Scientist: A tyrosine on a loop of acyl carrier protein, our target, sits against several side chains of an 82-residue minibinder. Here are the sequences.

Target: MKPTHAQIVSGIVQLVREATADWDLDLEDLGPDSKLVADLCFSSVDFVHLVASVEMRYGRKLQFEKLLIRDGAYRTELTVGELAQFVDDEYDHESQGPRPA

Starting binder: SPEEDIEGFADAIVAAAKSRDFELVLRLLDAIDNEDYRDAIYDALEDLAREDKEVVRALKEALERRGGKYDWLLEEIEKFLQ

Co-folded model of the target and the binder:
Amino acid sequence: MKPTHAQIVSGIVQLVREATADWDLDLEDLGPDSKLVADLCFSSVDFVHLVASVEMRYGRKLQFEKLLIRDGAYRTELTVGELAQFVDDEYDHESQGPRPA
Amino acid sequence: SPEEDIEGFADAIVAAAKSRDFELVLRLLDAIDNEDYRDAIYDALEDLAREDKEVVRALKEALERRGGKYDWLLEEIEKFLQ
């Protein structure tokens, strides 16, 4: 059963808060507009671990290359909200419609 | 910048490989489809092989299972493992 968009946003924010808990950051303003690199100081390793945590939380593999790469170019920055929106958009990517009765 | 993007990609490849998430490595390699990234990938995996050859050997096996698709990278990885 798919979580609502608001539940996905809250879940991603929680995973980011957990990932950064020991980093001495001011997390009072953590929300969908927070930038993973510029605001939260994520490295590539931190991002790969976050991806794994997201997949574990929702019990599914997500095609993160679609988020990270557009037109043969890698993006180095994204917001918490963009990650949440991607999870929402791709949650049922293998679903092809209603099941036959 | 393009240079920062290319280096960020190479760093992501190394991070995924160290985590043994070879499916993510393969998906990123397929999606980038851009020869401008190849030298940074070679350099990053060469450095990784100096640090931990076992990870790069495991990556090589994952690449080999995909047939000839990654021959361009396998040729370089063979040099890094010698």

Colleague: That is the target's Y74, flanked in the site by I69, E65 and V48. Every structure here is predicted, and every change in binding is a model's assessment of those structures, not a measurement.

Scientist: What about mutating the binder with F to M at position 9 and R to E at position 27?

Colleague: F9, in the first helix, rests on the target's I69 and Y74, and R27, in the second, lies against its E65. The variant comes out far behind in the prediction, with no reliable binding arrangement. A glutamate facing E65 could be repelled, though losing the ring may matter too.

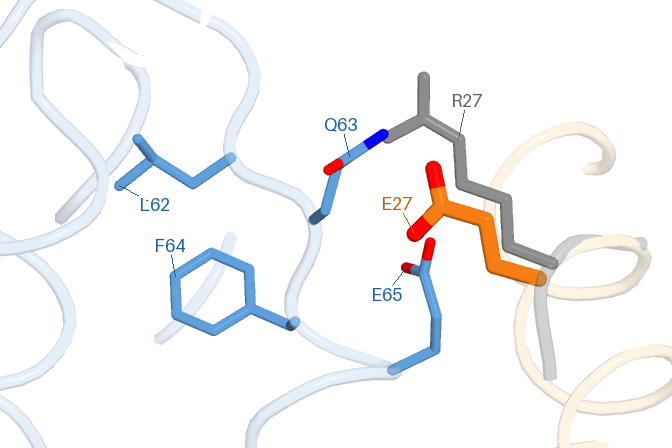
R to E at position 27 near target Q63 and E65, with the old side chain gray, the new one orange and target residues blue. Dashes in these pictures mark polar contacts in a single prediction; the text counts only contacts that most of the models share.

Scientist: And D to E at position 21 with I to F at position 32?

Colleague: D21, in a loop, is near the like-charged target E55. I32, in the second helix, meets target I69, A73 and Y74. The calculation strongly disfavors this pair and cannot place the binder with confidence. Glutamate keeps the charge conflict, and phenylalanine may be too bulky.

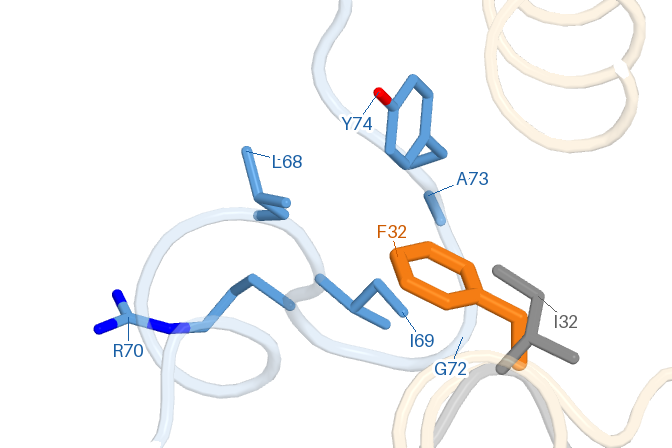
I to F at position 32 near target I69, A73 and Y74.

Scientist: Suppose we take I to M at position 32, N to G at position 34 and Y to F at position 37?

Colleague: Beside I32's patch, binder N34 and Y37 hydrogen-bond to the target backbone at G72 and Y74 respectively, and Y37 also leans on Y74. This is far inferior by the score, and its placement is uncertain. Neither glycine nor phenylalanine can supply those side-chain hydrogen bonds, which may contribute.

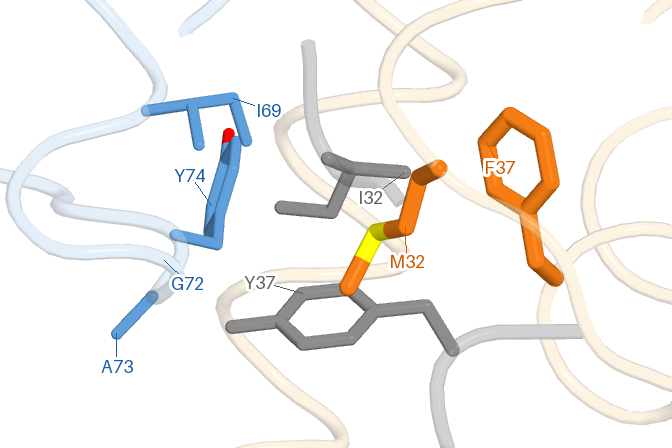
I to M at position 32 and Y to F at position 37 near target I69, G72 and Y74.

Scientist: How about F to W at position 9, D to N at position 11 and R to I at position 27?

Colleague: F9 covers target I69 and Y74, D11 grazes S44, and R27 adjoins E65. The prediction puts the variant far behind, without a trustworthy complex. Tryptophan might crowd the loop, and isoleucine gives up a charge that complements E65.

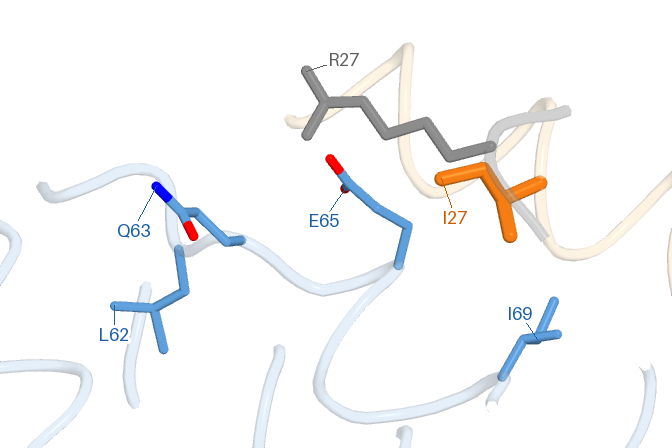
R to I at position 27 near target Q63 and E65.

Scientist: What of D to I at position 5 with A to F at position 15?

Colleague: Both are in the first helix. D5 brushes target Y74 and T76, while A15 nestles against S44, V45 and V48. The pair is heavily disfavored by the calculation, which finds no dependable fit. Possibly a ring cannot go where a methyl group already reaches the target.

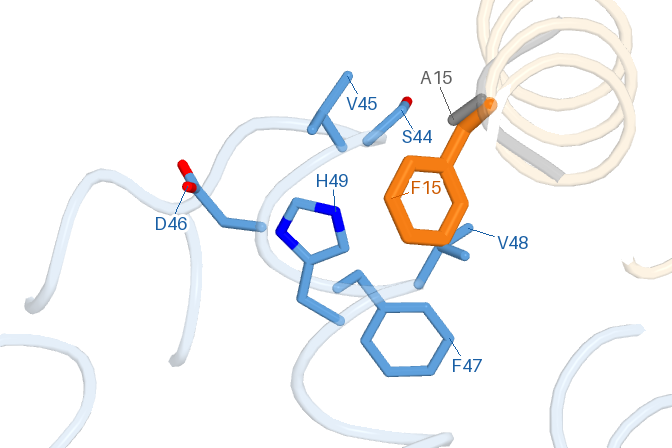
A to F at position 15 near target S44, V45 and V48.

Scientist: Take G to I at position 8, F to G at position 9 and L to S at position 28.

Colleague: G8 skims target S44, Y74 and T76, F9 sits on I69 and Y74, and L28 presses on E65. By the score this is much inferior, with no settled orientation. Stripping away large hydrophobic side chains plausibly costs packing, and isoleucine adds bulk where there was none.

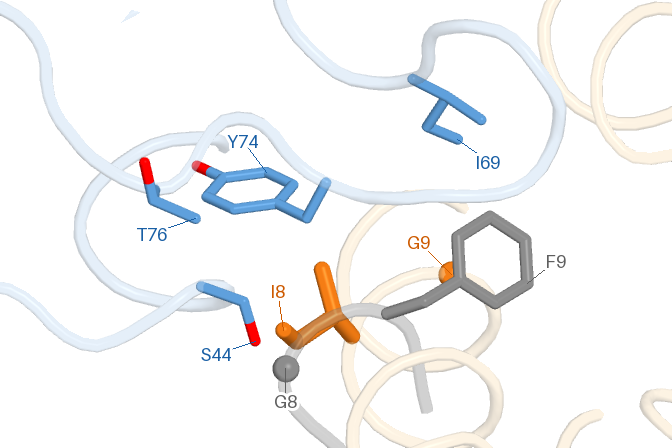
G to I at position 8 and F to G at position 9 near target S44, I69 and Y74.

Scientist: And D to E at position 5, S to G at position 19 and I to V at position 41?

Colleague: D5 lightly meets target Y74 and T76, and S19 does so at V48 and H49. I41, in the third helix, has no consistent target partner. The variant falls far behind in the prediction and cannot be reliably positioned. Those marginal contacts don't explain it.

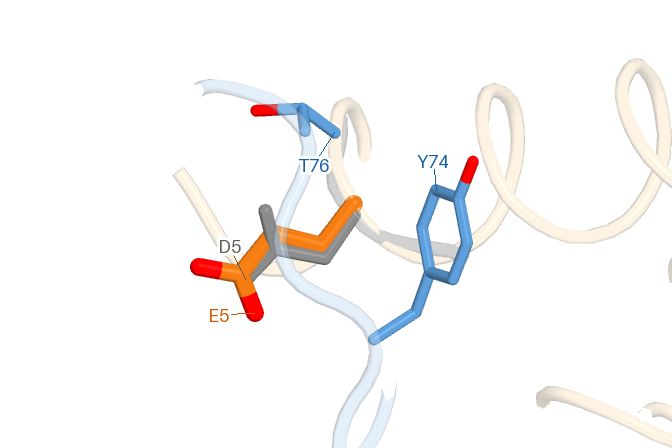
D to E at position 5 near target Y74 and T76.

Scientist: What happens with D to N at position 5, L to K at position 28 and N to V at position 34?

Colleague: D5 is peripheral, L28 contacts target E65, and N34 bonds to the backbone of G72. The calculation disfavors this by a wide margin, leaving the binding geometry unresolved. Lysine could in principle pair with E65, but the position may need leucine's hydrophobic shape.

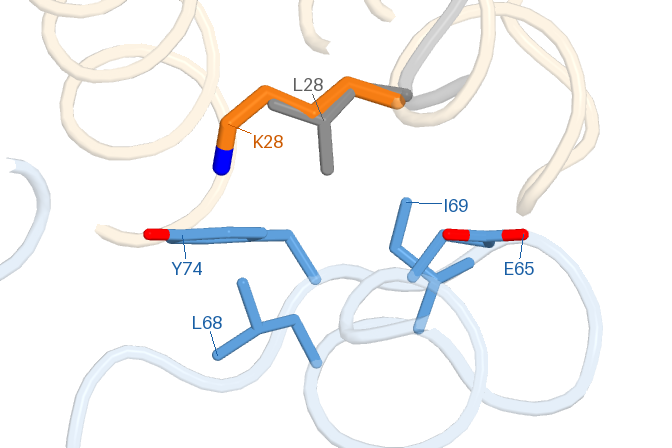
L to K at position 28 near target E65, L68 and I69.

Scientist: How about E to K at position 4, F to H at position 9 and Y to I at position 37?

Colleague: E4 just reaches target T76, while F9 and Y37 both lie against Y74. The result is greatly inferior by the score, with no convincing complex. Disturbing both aromatic partners of Y74 is a plausible cause.

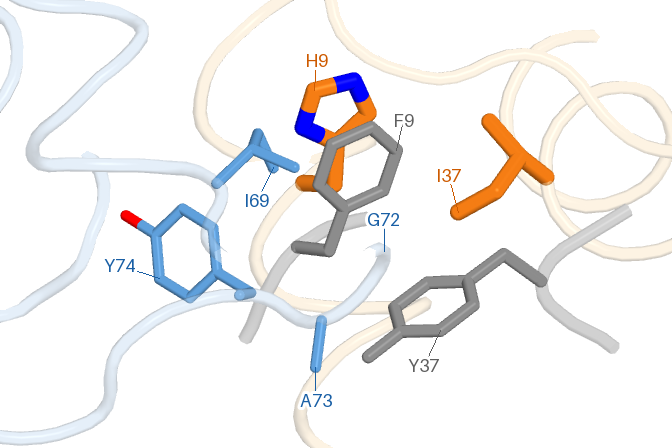
F to H at position 9 and Y to I at position 37 near target I69 and Y74.

Scientist: And R to E at position 27 with L to F at position 28?

Colleague: Both original residues rest against target E65. This comes out far behind in the prediction, again with doubtful placement. Both variants with E27 fare badly, consistent with repulsion, but neither isolates it. The starting design remains the parent sequence.

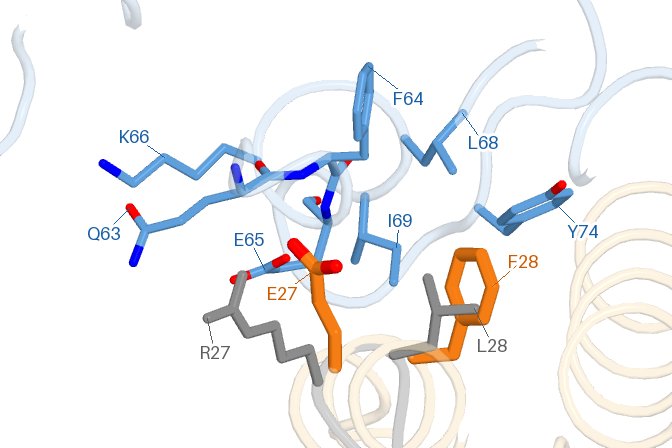
R to E at position 27 and L to F at position 28 near target E65, L68 and I69.

Scientist: What about D to W at position 21 and N to T at position 34?

Colleague: D21 faces target E55, and N34 bonds to the G72 backbone. The variant is about level by the score, so the parent sequence stays. W21 spreads over target V48, V51, A52, E55 and F64, and binder E23 gains a salt bridge to K61. However, T34 has no lasting contact, and binder I32 and Y37 stop packing against Y74. Gains and losses may cancel.

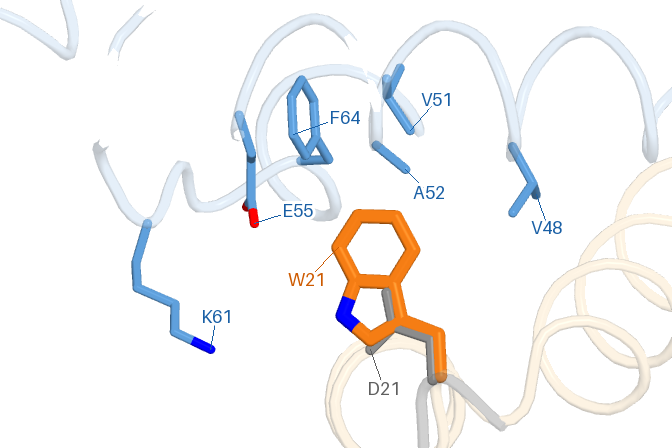
D to W at position 21 near target V51, E55 and F64.

Scientist: Consider I to R at position 6 with D to Y at position 21.

Colleague: I6 makes no regular target contact, and D21 has that charge conflict with target E55. This variant comes out ahead in the prediction and becomes the parent sequence. Y21 lies against E55 and hydrogen-bonds to it. Binder E23 pairs with target K61 and touches P98, and R27 reaches S95, though A15 leaves V48 and A31 leaves I69. Since R6 also lacks a steady partner, trading repulsion for a hydrogen bond is the likelier explanation.

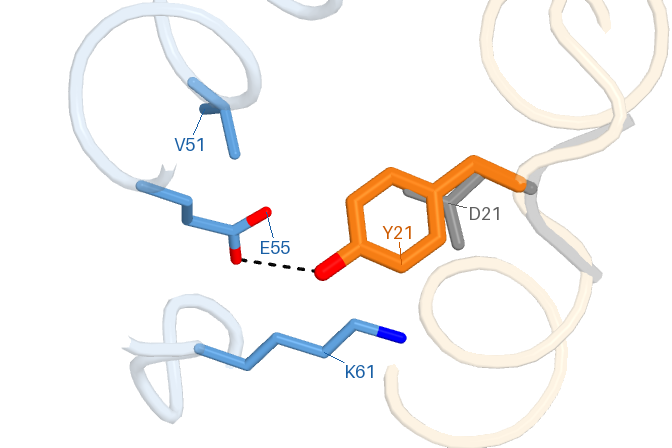
D to Y at position 21 near target V51, E55 and K61.

Scientist: On that parent sequence, what about D to A at position 5, A to F at position 12 and K to E at position 69?

Colleague: D5 grazes target Y74 and T76, A12 in the first helix touches Y74, and the binder's K69 has no stable target contact. The calculation favors this variant, and all three mutations carry forward. F12 reaches target F47, V48 and L68 as well as Y74, while binder E23 loses P98. A5 stays marginal and E69 unengaged, so the gain probably comes from the ring filling a hydrophobic patch.

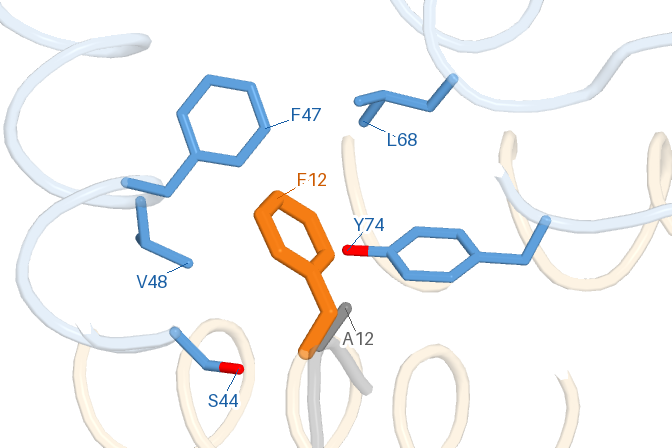
A to F at position 12 near target F47, V48, L68 and Y74.

Scientist: And A to W at position 16 with Y to H at position 21?

Colleague: A16 only brushes target V48, whereas Y21 bonds to E55. The variant is far inferior to the parent sequence by the score. W16 lands on V48 and V51, but H21 holds no steady contact. Despite some new packing elsewhere, binder F12 loses V48, L28 loses L68, and E23 loses its bridge to K61. Histidine may be too short, and tryptophan may displace F12.

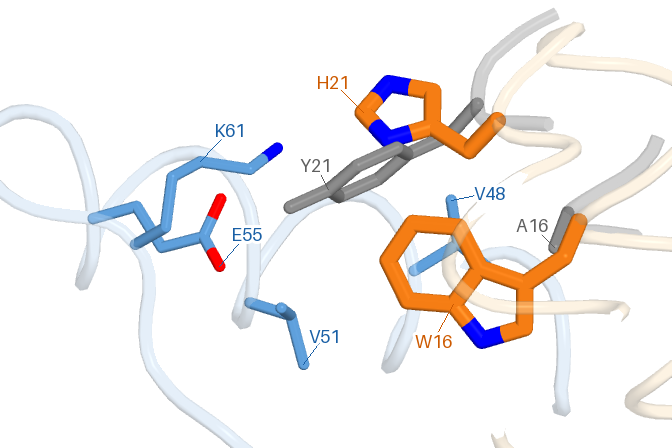
Y to H at position 21 and A to W at position 16 near target V48, V51 and E55.

Scientist: What of E to M at position 23 and R to V at position 27?

Colleague: In the parent sequence, E23 forms a salt bridge with target K61. R27 forms one with E65 and also lies along Q63 and S95. This pair comes out behind in the prediction. M23 has no consistent partner, V27 retains only packing against E65, and binder Y21 stops packing against E55. Losing both charge pairs probably accounts for it.

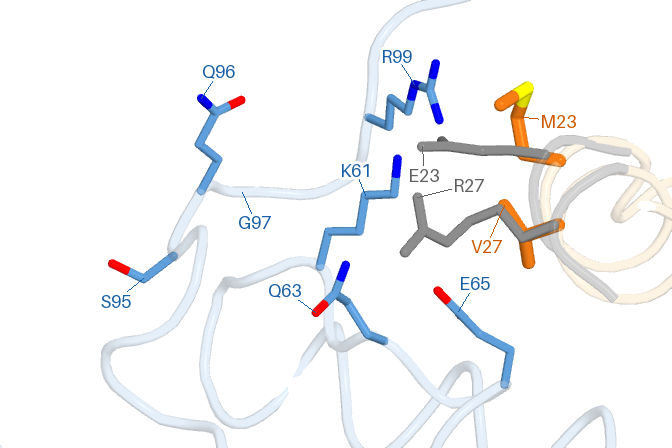
R to V at position 27 and E to M at position 23 near target K61, Q63 and E65.

Scientist: And S to V at position 19, E to D at position 23 and D to A at position 36?

Colleague: S19 skims target V48 and H49, E23 pairs with K61, and D36 has no regular contact. The calculation neither favors nor disfavors this appreciably, so the parent sequence stands. V19 grazes V48, A36 stays unengaged, and D23 touches P98 instead of bridging to K61. Binder F9 and A31 pick up target I69, and Y37 picks up A73. That packing may compensate, or the bridge may be dispensable.

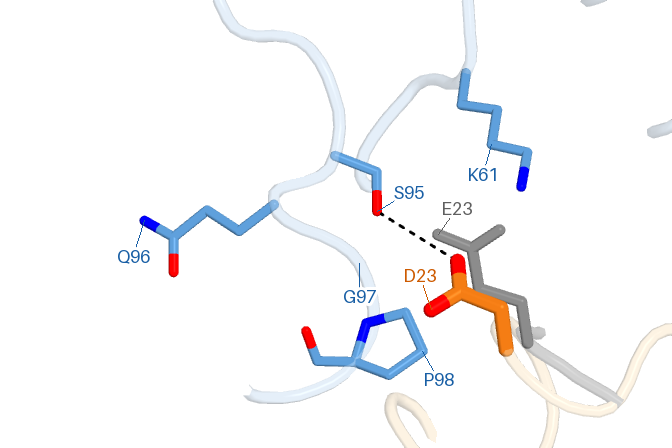
E to D at position 23 near target K61 and P98.

Scientist: Which design is best overall, then?

Colleague: The one carrying A5, R6, F12, Y21 and E69. It comes out far ahead of the start in the prediction, with a confidently modelled interface.

Final binder: SPEEAREGFADFIVAAAKSRYFELVLRLLDAIDNEDYRDAIYDALEDLAREDKEVVRALKEALERRGGEYDWLLEEIEKFLQ

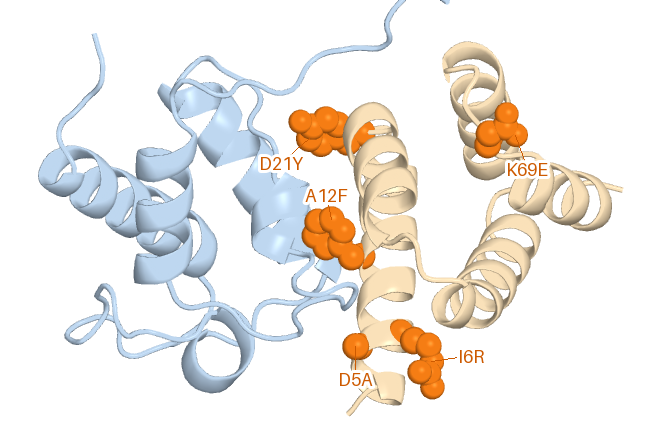
The final complex, with the target pale blue, the binder pale orange and side chains that differ from the start as orange spheres.

Scientist: So what does this target want from a binder?

Colleague: The predictions favor hydrophobic cover around the target's Y74: binder F12 reaching into F47, V48 and L68, F9 alongside, and Y37 bonding to the backbone. Binder L28 and I32 supply aliphatic packing around target I69, while a small A15 fits against S44 and V45. Among the polar contacts, they favor tyrosine at position 21 for target E55 and arginine at position 27 for E65. Binder E23 complements K61 but seems more negotiable.

They argue against acids facing E55 or E65, extra bulk at binder positions 15 and 16, and losing the partners of Y74. Because the mutations come in groups, each of these preferences remains an inference.